# Fitting a nanobody to the GOLD domain of TMED1

How can a binder grip a stretch of β-strands that mixes greasy side chains, acidic groups and polar backbone? It has to cover the hydrophobic parts without leaving buried polar groups short of partners. Here the binder is a nanobody, and the target is the GOLD domain of transmembrane emp24 domain-containing protein 1 (TMED1) from Pongo abelii.

Target sequence: KQCFYQSAPANASLETEYQVIGGAGLDVDFTLESPQGVLLVSESRKADGVHTVEPTEAGDYKLCFDNSFSTISEKLVFFELIF

Starting nanobody: QVQLVESGGGLVQAGGSLRLSCAASRYIENTYFTAWFRRAPGKEREFVAAIVRSDDSTYYADSVKGRFTISRDHAKNTVSLQMNSLRPEDTAVYYCAIRSNYYSGGYLYQRVYWGQGTRVTVSA

Computed backbone of the complex, before any changes:
Amino acid sequence: KQCFYQSAPANASLETEYQVIGGAGLDVDFTLESPQGVLLVSESRKADGVHTVEPTEAGDYKLCFDNSFSTISEKLVFFELIF
Amino acid sequence: QVQLVESGGGLVQAGGSLRLSCAASRYIENTYFTAWFRRAPGKEREFVAAIVRSDDSTYYADSVKGRFTISRDHAKNTVSLQMNSLRPEDTAVYYCAIRSNYYSGGYLYQRVYWGQGTRVTVSA
């Protein structure tokens, strides 16, 4: 499991895009939490995803990619955050 | 401000080869991986290849596997994409991207750097 943070200003639009580019099965678990700890997105065993948060709250959003469901390989994920 | 510069694009006949290079204008700390993407006219950007800095592991899209090779030049700190057996459907603007990670205040962040792209045209 690997988590990343992204600072956001209040009242903006945040588009989160991810794509699994390496690893067995080409899938991963993804979560997105608000700065207040509210779970906004939870996806299991997806190869990719696109999500928009609007309006944003000020603070750090938390994105996590988890491959604990796989015992065979690590995953390589490309992701991008767009305001 | 860090800028990525792609080079090596051009016009080539089908079956030919090109070698693309990606260099940063200055050193990027904590690079995790470098990837190549491409965008053909009227199509969405698609993943082509990636190389992980820590162990040089490589990953390829199925459409280019066996024809393209991504590699890293440790001395020049550049990443190259060797494209062999080119086909007209490889025609696109090719972009390099570098993902780096950094800590601030105990939190892990990421940053993606993009180049402006280099055009590859493969004629029949």
């Amino acid at each position: 499991k690997q988590c990343f943070y992204q600072s956001a200003p209040a009242n903006a639009s945040l588009e989160t895009e991810y794509q699994v580019i390496g690893g067995a099965g080409l899938d991963v678990d993804f979560t997105l939490e608000s700065p207040q700890g509210v779970l906004l997105v939870s996806e299991s065993r997806k190869a990719d995803g696109v999500h928009t948060v609007e309006p944003t709250e000020a603070g750090d959003y938390k994105l996590c990619f988890d491959n604990s469901f796989s015992t065979i390989s690590e995953k390589l994920v490309f992701f991008e955050l767009i305001f | 401000q860090v800028q990525l510069v792609e080079s090596g694009g051009g016009l080539v006949q089908a079956g030919g080869s090109l070698r693309l290079s990606c260099a940063a204008s200055r050193y990027i700390e904590n690079t995790y991986f470098t990837a190549w993407f491409r965008r053909a006219p009227g199509k969405e950007r698609e993943f082509v290849a990636a190389i992980v800095r820590s162990d040089d592991s490589t990953y390829y899209a199925d459409s280019v596997k066996g024809r393209f090779t991504i590699s890293r030049d440790h001395a020049k700190n550049t990443v190259s994409l060797q494209m062999n057996s080119l086909r007209p459907e490889d025609t696109a603007v090719y972009y390099c991207a570098i993902r780096s990670n950094y800590y601030s205040g105990g939190y892990l962040y990421q940053r993606v750097y993009w180049g402006q792209g280099t055009r590859v045209t493969v004629s029949a």

All structures and binding outcomes here are computed predictions, with no experimental measurements behind them. Numbering runs sequentially along each chain and follows no antibody scheme. Each candidate is made from, and compared with, the best design so far, called the template.

## N101L

The binder's N101, in CDR3, only grazes target F4. What does leucine do here?

Prediction: The candidate is expected to be a weaker binder, so the template stays. It cannot be placed reliably on the target, which leaves no contacts to explain the loss.

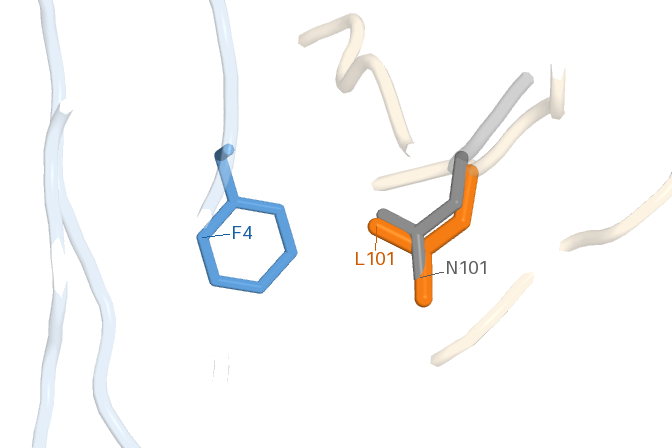
N101L beside target F4, with the old side chain gray, the new one orange and the target blue. Each close-up shows one of several predicted models, with close polar atoms joined by dashes; the text goes by what most predictions agree on, which may be fewer bonds.

## Y107G

In CDR3, Y107 rests against target Y5 and D60. What happens when glycine removes the side chain?

Prediction: Predicted affinity is about the same, and the template is kept. G107 just brushes target Y5, suggesting that the tyrosine's contacts bring little net benefit.

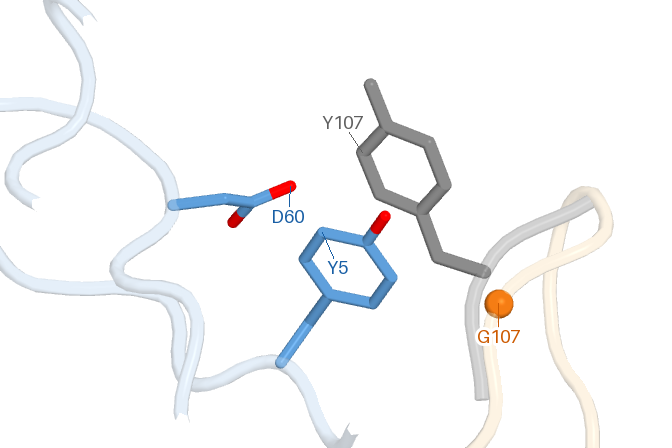
Y107G with target Y5 and D60.

## L108I

CDR3 residue L108 lies against target Q2 and F4, and its backbone hydrogen-bonds to that of target Y5. How does its isomer compare?

Prediction: This candidate is predicted to bind more weakly and is dropped. I108 keeps the backbone bond and target F4 but loses Q2, while binder R99 loses its bond to target V77. Branching next to the backbone may suit this stretch of loop poorly.

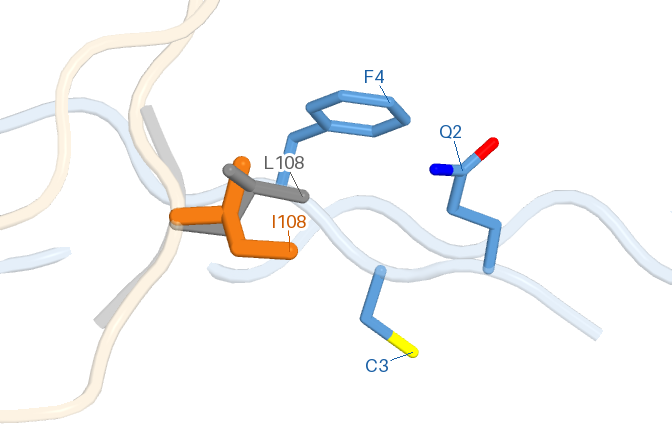
L108I with target Q2, C3 and F4.

## V52L, A97R and L108H

V52 in CDR2 touches target L76. In CDR3, A97 skims target F78, and L108 meets target Q2, F4 and the Y5 backbone. What follows from changing them to leucine, arginine and histidine, respectively?

Prediction: Predicted affinity is far lower, and none of the mutations is kept. No dependable binding geometry emerges. A long, charged arginine near target F78 could be disruptive, but the effects cannot be separated.

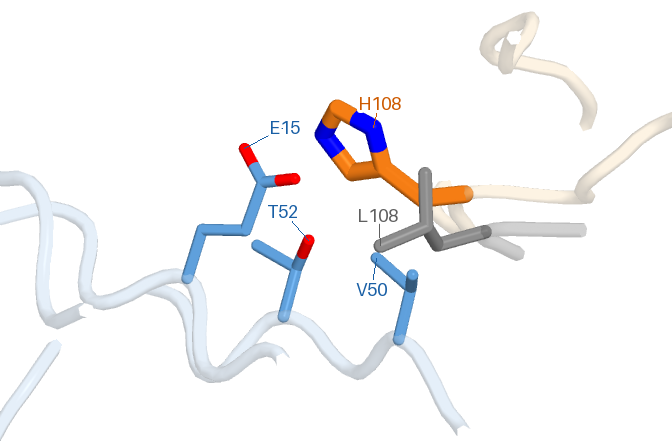
L108H, with the old binder laid onto the new pose, near target E15, V50 and T52.

## Y107R

Binder Y107 still sits against target Y5 and D60. How does arginine fare in its place?

Prediction: The candidate is predicted to bind more tightly and becomes the template. R107 keeps contact with target Y5 and forms a salt bridge with D60. Since removing the ring made little difference, the gain probably comes from pairing opposite charges.

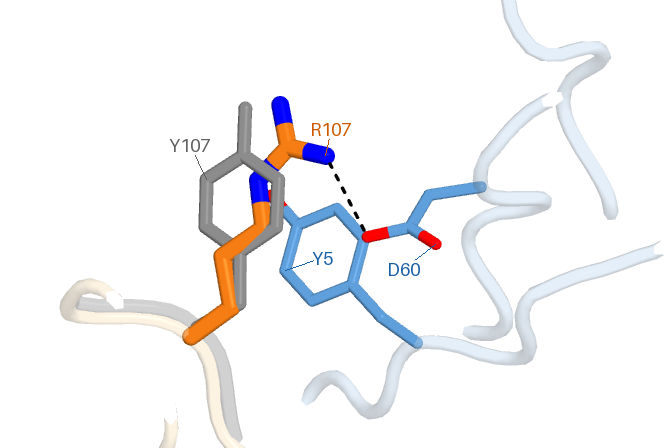
Y107R beside target Y5 and D60.

## F33Y

F33 in CDR1 nestles against target I21, L76 and F78. Does adding a hydroxyl matter?

Prediction: Binding is predicted to be about equal, so the template retains F33. Y33 preserves those contacts and hydrogen-bonds to the backbone of target V77. That bond may only repay the cost of taking the hydroxyl out of water.

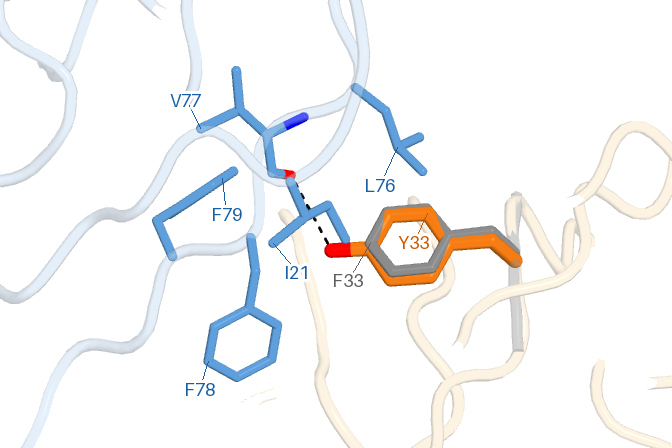
F33Y among target I21, L76, V77, F78 and F79.

## V112W

V112 in CDR3 leans on target F78. What is the effect of a much larger tryptophan?

Prediction: The nanobody is predicted to bind worse, and valine stays. W112 adds contact with target F79 and bonds to its backbone, but binder F33 loses target I21 and F78. The extra bulk seems to disturb packing worth more than it adds.

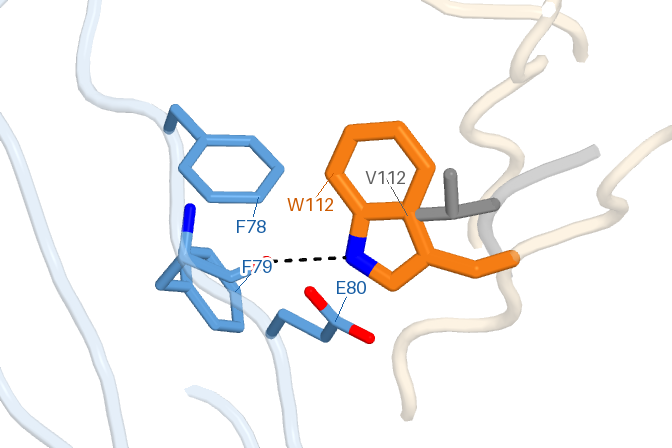
V112W with target F78, F79 and E80.

## Q110L

CDR3 residue Q110 touches target F4, F79 and L81. How does leucine do among these hydrophobic neighbours?

Prediction: Predicted affinity hardly moves, and the template is unchanged. L110 keeps target F4 and F79 and makes a backbone bond with target Y5, while binder W114 loses its hydrogen bond to target E80. Gains and losses plausibly cancel.

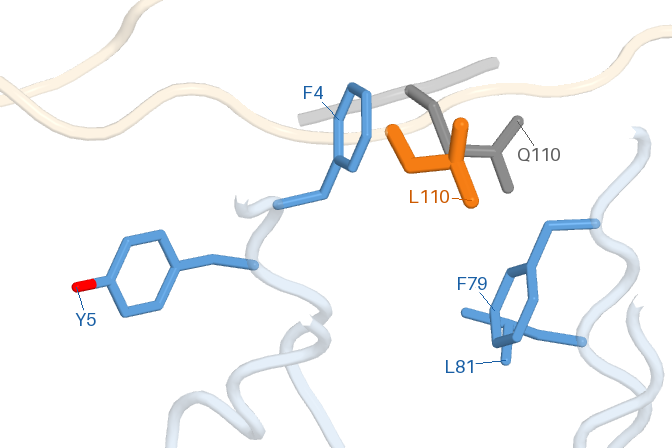
Q110L among target F4, Y5, F79 and L81.

## L108Q

Binder L108 now contacts target F4 and pairs with the Y5 backbone. What does polar glutamine change?

Prediction: The candidate is expected to bind about as well, and leucine remains. Q108 keeps both interactions and adds a hydrogen bond to the backbone of target C3. Like leucine, glutamine is unbranched at its first side-chain carbon, which may be why it is tolerated better than isoleucine.

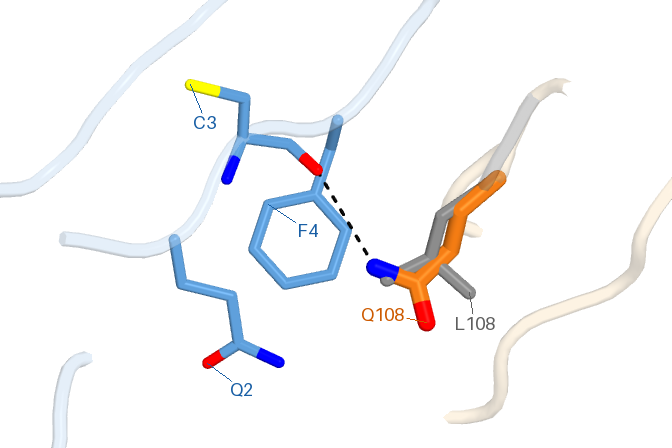
L108Q beside target Q2, C3 and F4.

## R107F

Binder R107 lies against target Y5 and forms a salt bridge with D60. What if phenylalanine takes over?

Prediction: A weaker binder is expected, so arginine is retained. F107 still meets target Y5 but has no charge to offer D60, supporting the idea that the salt bridge is what counts here.

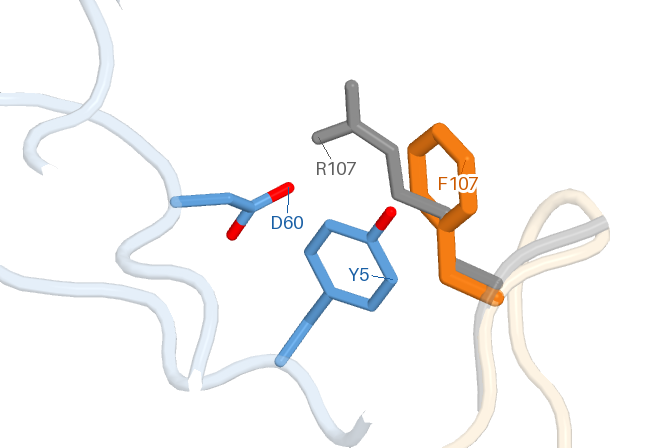
R107F with target Y5 and D60.

## V112Y

Binder V112 contacts target F78. How does tyrosine compare with valine?

Prediction: Predicted affinity is lower, and the mutation is discarded. Y112 touches target F78, but binder F33 again loses target I21 and F78. The same loss with both tyrosine and tryptophan suggests that large rings here disrupt the neighbouring fit.

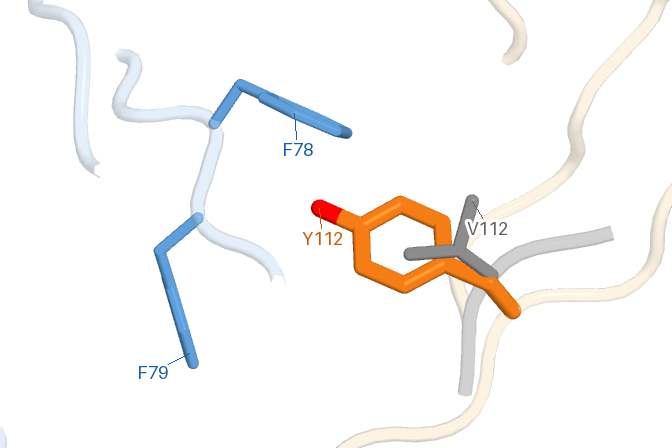
V112Y beside target F78 and F79.

## R99Q

R99 in CDR3 hydrogen-bonds to the backbone of target V77 and lies along F79. What comes of a shorter, neutral glutamine?

Prediction: This candidate is expected to be a stronger binder and is the new template. Q99 touches target F79 and bonds to its backbone, while binder F33, N101 and L108 gain contact with target V77, F4 and Q2, respectively. Shedding bulk and charge may let the loops settle closer.

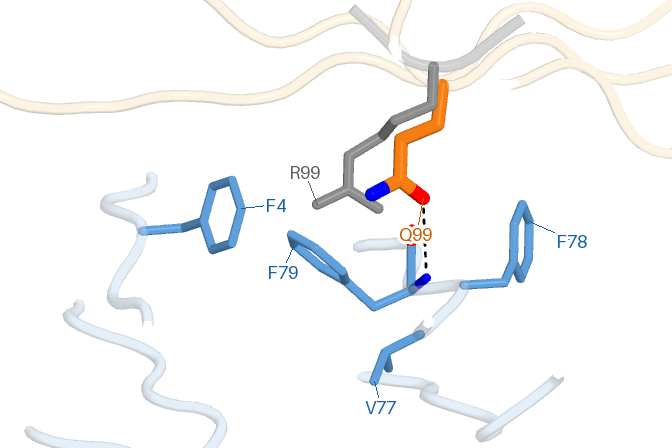
R99Q with target F4, V77, F78 and F79.

## Q99V

Binder Q99 contacts target F79 and bonds to its backbone. What happens with small, nonpolar valine?

Prediction: The candidate is predicted to bind slightly better and replaces the template. V99 gives up the hydrogen bond and rests on target F78. That bond thus appears dispensable, and being neutral and smaller than arginine may matter more.

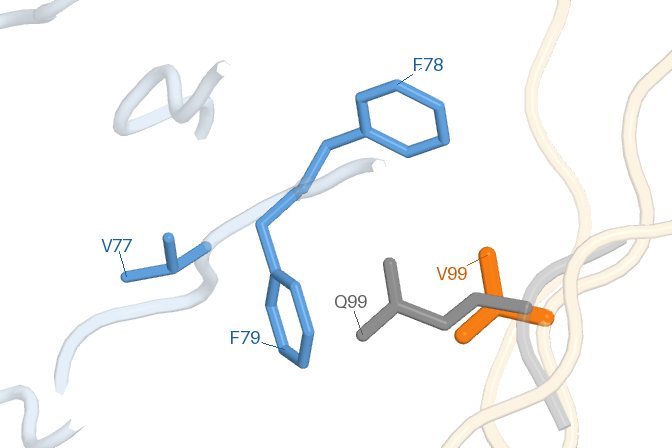
Q99V beside target V77, F78 and F79.

## F33V

Binder F33 spans target I21, L76 and F78. How does valine fare at this position?

Prediction: The nanobody is predicted to bind more weakly, so F33 stays. V33 scarcely reaches target L76 and misses the others. Given that tyrosine is tolerated, the patch probably needs the reach of a ring.

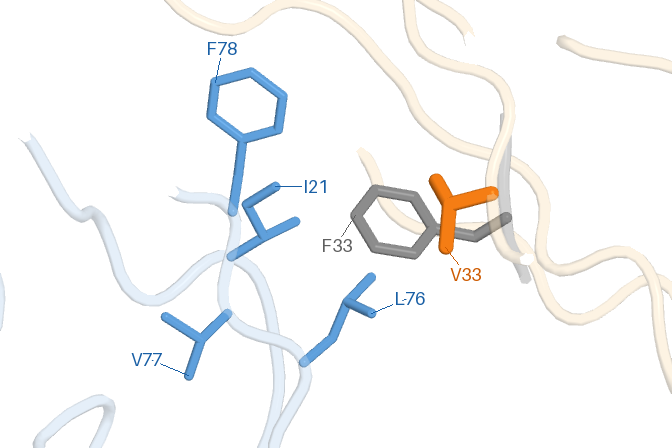
F33V with target I21, L76, V77 and F78.

## V99Q, N101H and Q110N

In CDR3, V99 rests on target F78, N101 grazes target F4, and Q110 touches target F4 and F79 while bonding to the F79 backbone. What do glutamine, histidine and asparagine, respectively, do together?

Prediction: Predicted affinity is slightly higher, and all three mutations enter the template. Q99 bonds to the backbone of target V77 and F79, H101 lies against target F4, and N110 keeps the F79 interactions while leaving F4. Binder R45 loses its salt bridge with target E80. Histidine may cover F4 as the shorter asparagine withdraws, but no single mutation can be credited.

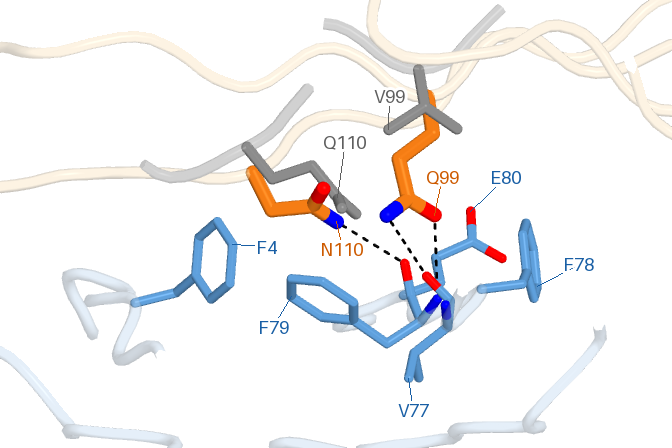
Q110N and V99Q among target F4, V77, F78, F79 and E80.

## Y107R, R99Q, N101H and Q110N together

This last template is the best design overall, carrying four CDR3 mutations. It is predicted to bind far more tightly than the starting nanobody, though confidence in its modelled interface is only moderate.

Final nanobody: QVQLVESGGGLVQAGGSLRLSCAASRYIENTYFTAWFRRAPGKEREFVAAIVRSDDSTYYADSVKGRFTISRDHAKNTVSLQMNSLRPEDTAVYYCAIQSHYYSGGRLYNRVYWGQGTRVTVSA

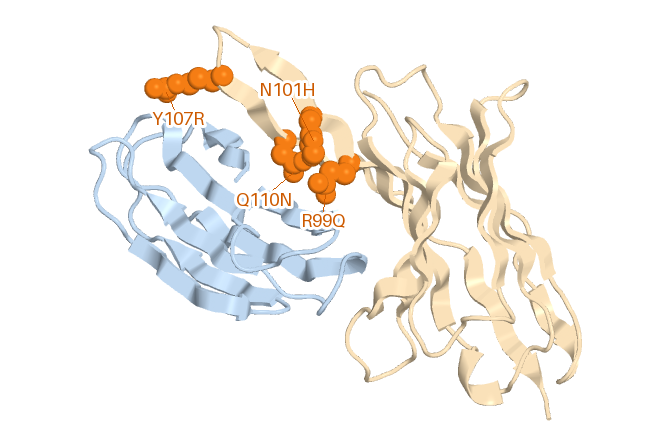
The whole final complex, with the target pale blue, the binder pale orange and side chains that differ from the start as orange spheres.

## What does this target want from a binder?

The predictions favor an aromatic ring at binder position 33, spanning target I21, L76 and F78. Binder Y32, F37, F47, V52, Y59 and W114 also cover this hydrophobic patch, while Y109 and W114 hydrogen-bond to target D60 and E80, respectively. None of these supporting residues is varied alone, so their individual worth is unknown.

In CDR3, the predictions favor arginine at 107, opposite target D60, but neutral glutamine or valine at 99, beside target F78 and F79. Position 108 pairs with the target's backbone and accepts leucine or glutamine. Position 110 tolerates leucine as well as glutamine, while N110 and H101 are supported only in combination with Q99.

The predictions argue against large rings at 112, valine at 33, isoleucine at 108, leucine at 101, and the combination of V52L, A97R and L108H. An added hydrogen bond does not by itself promise higher predicted affinity, especially when it comes at the expense of the packing around binder F33.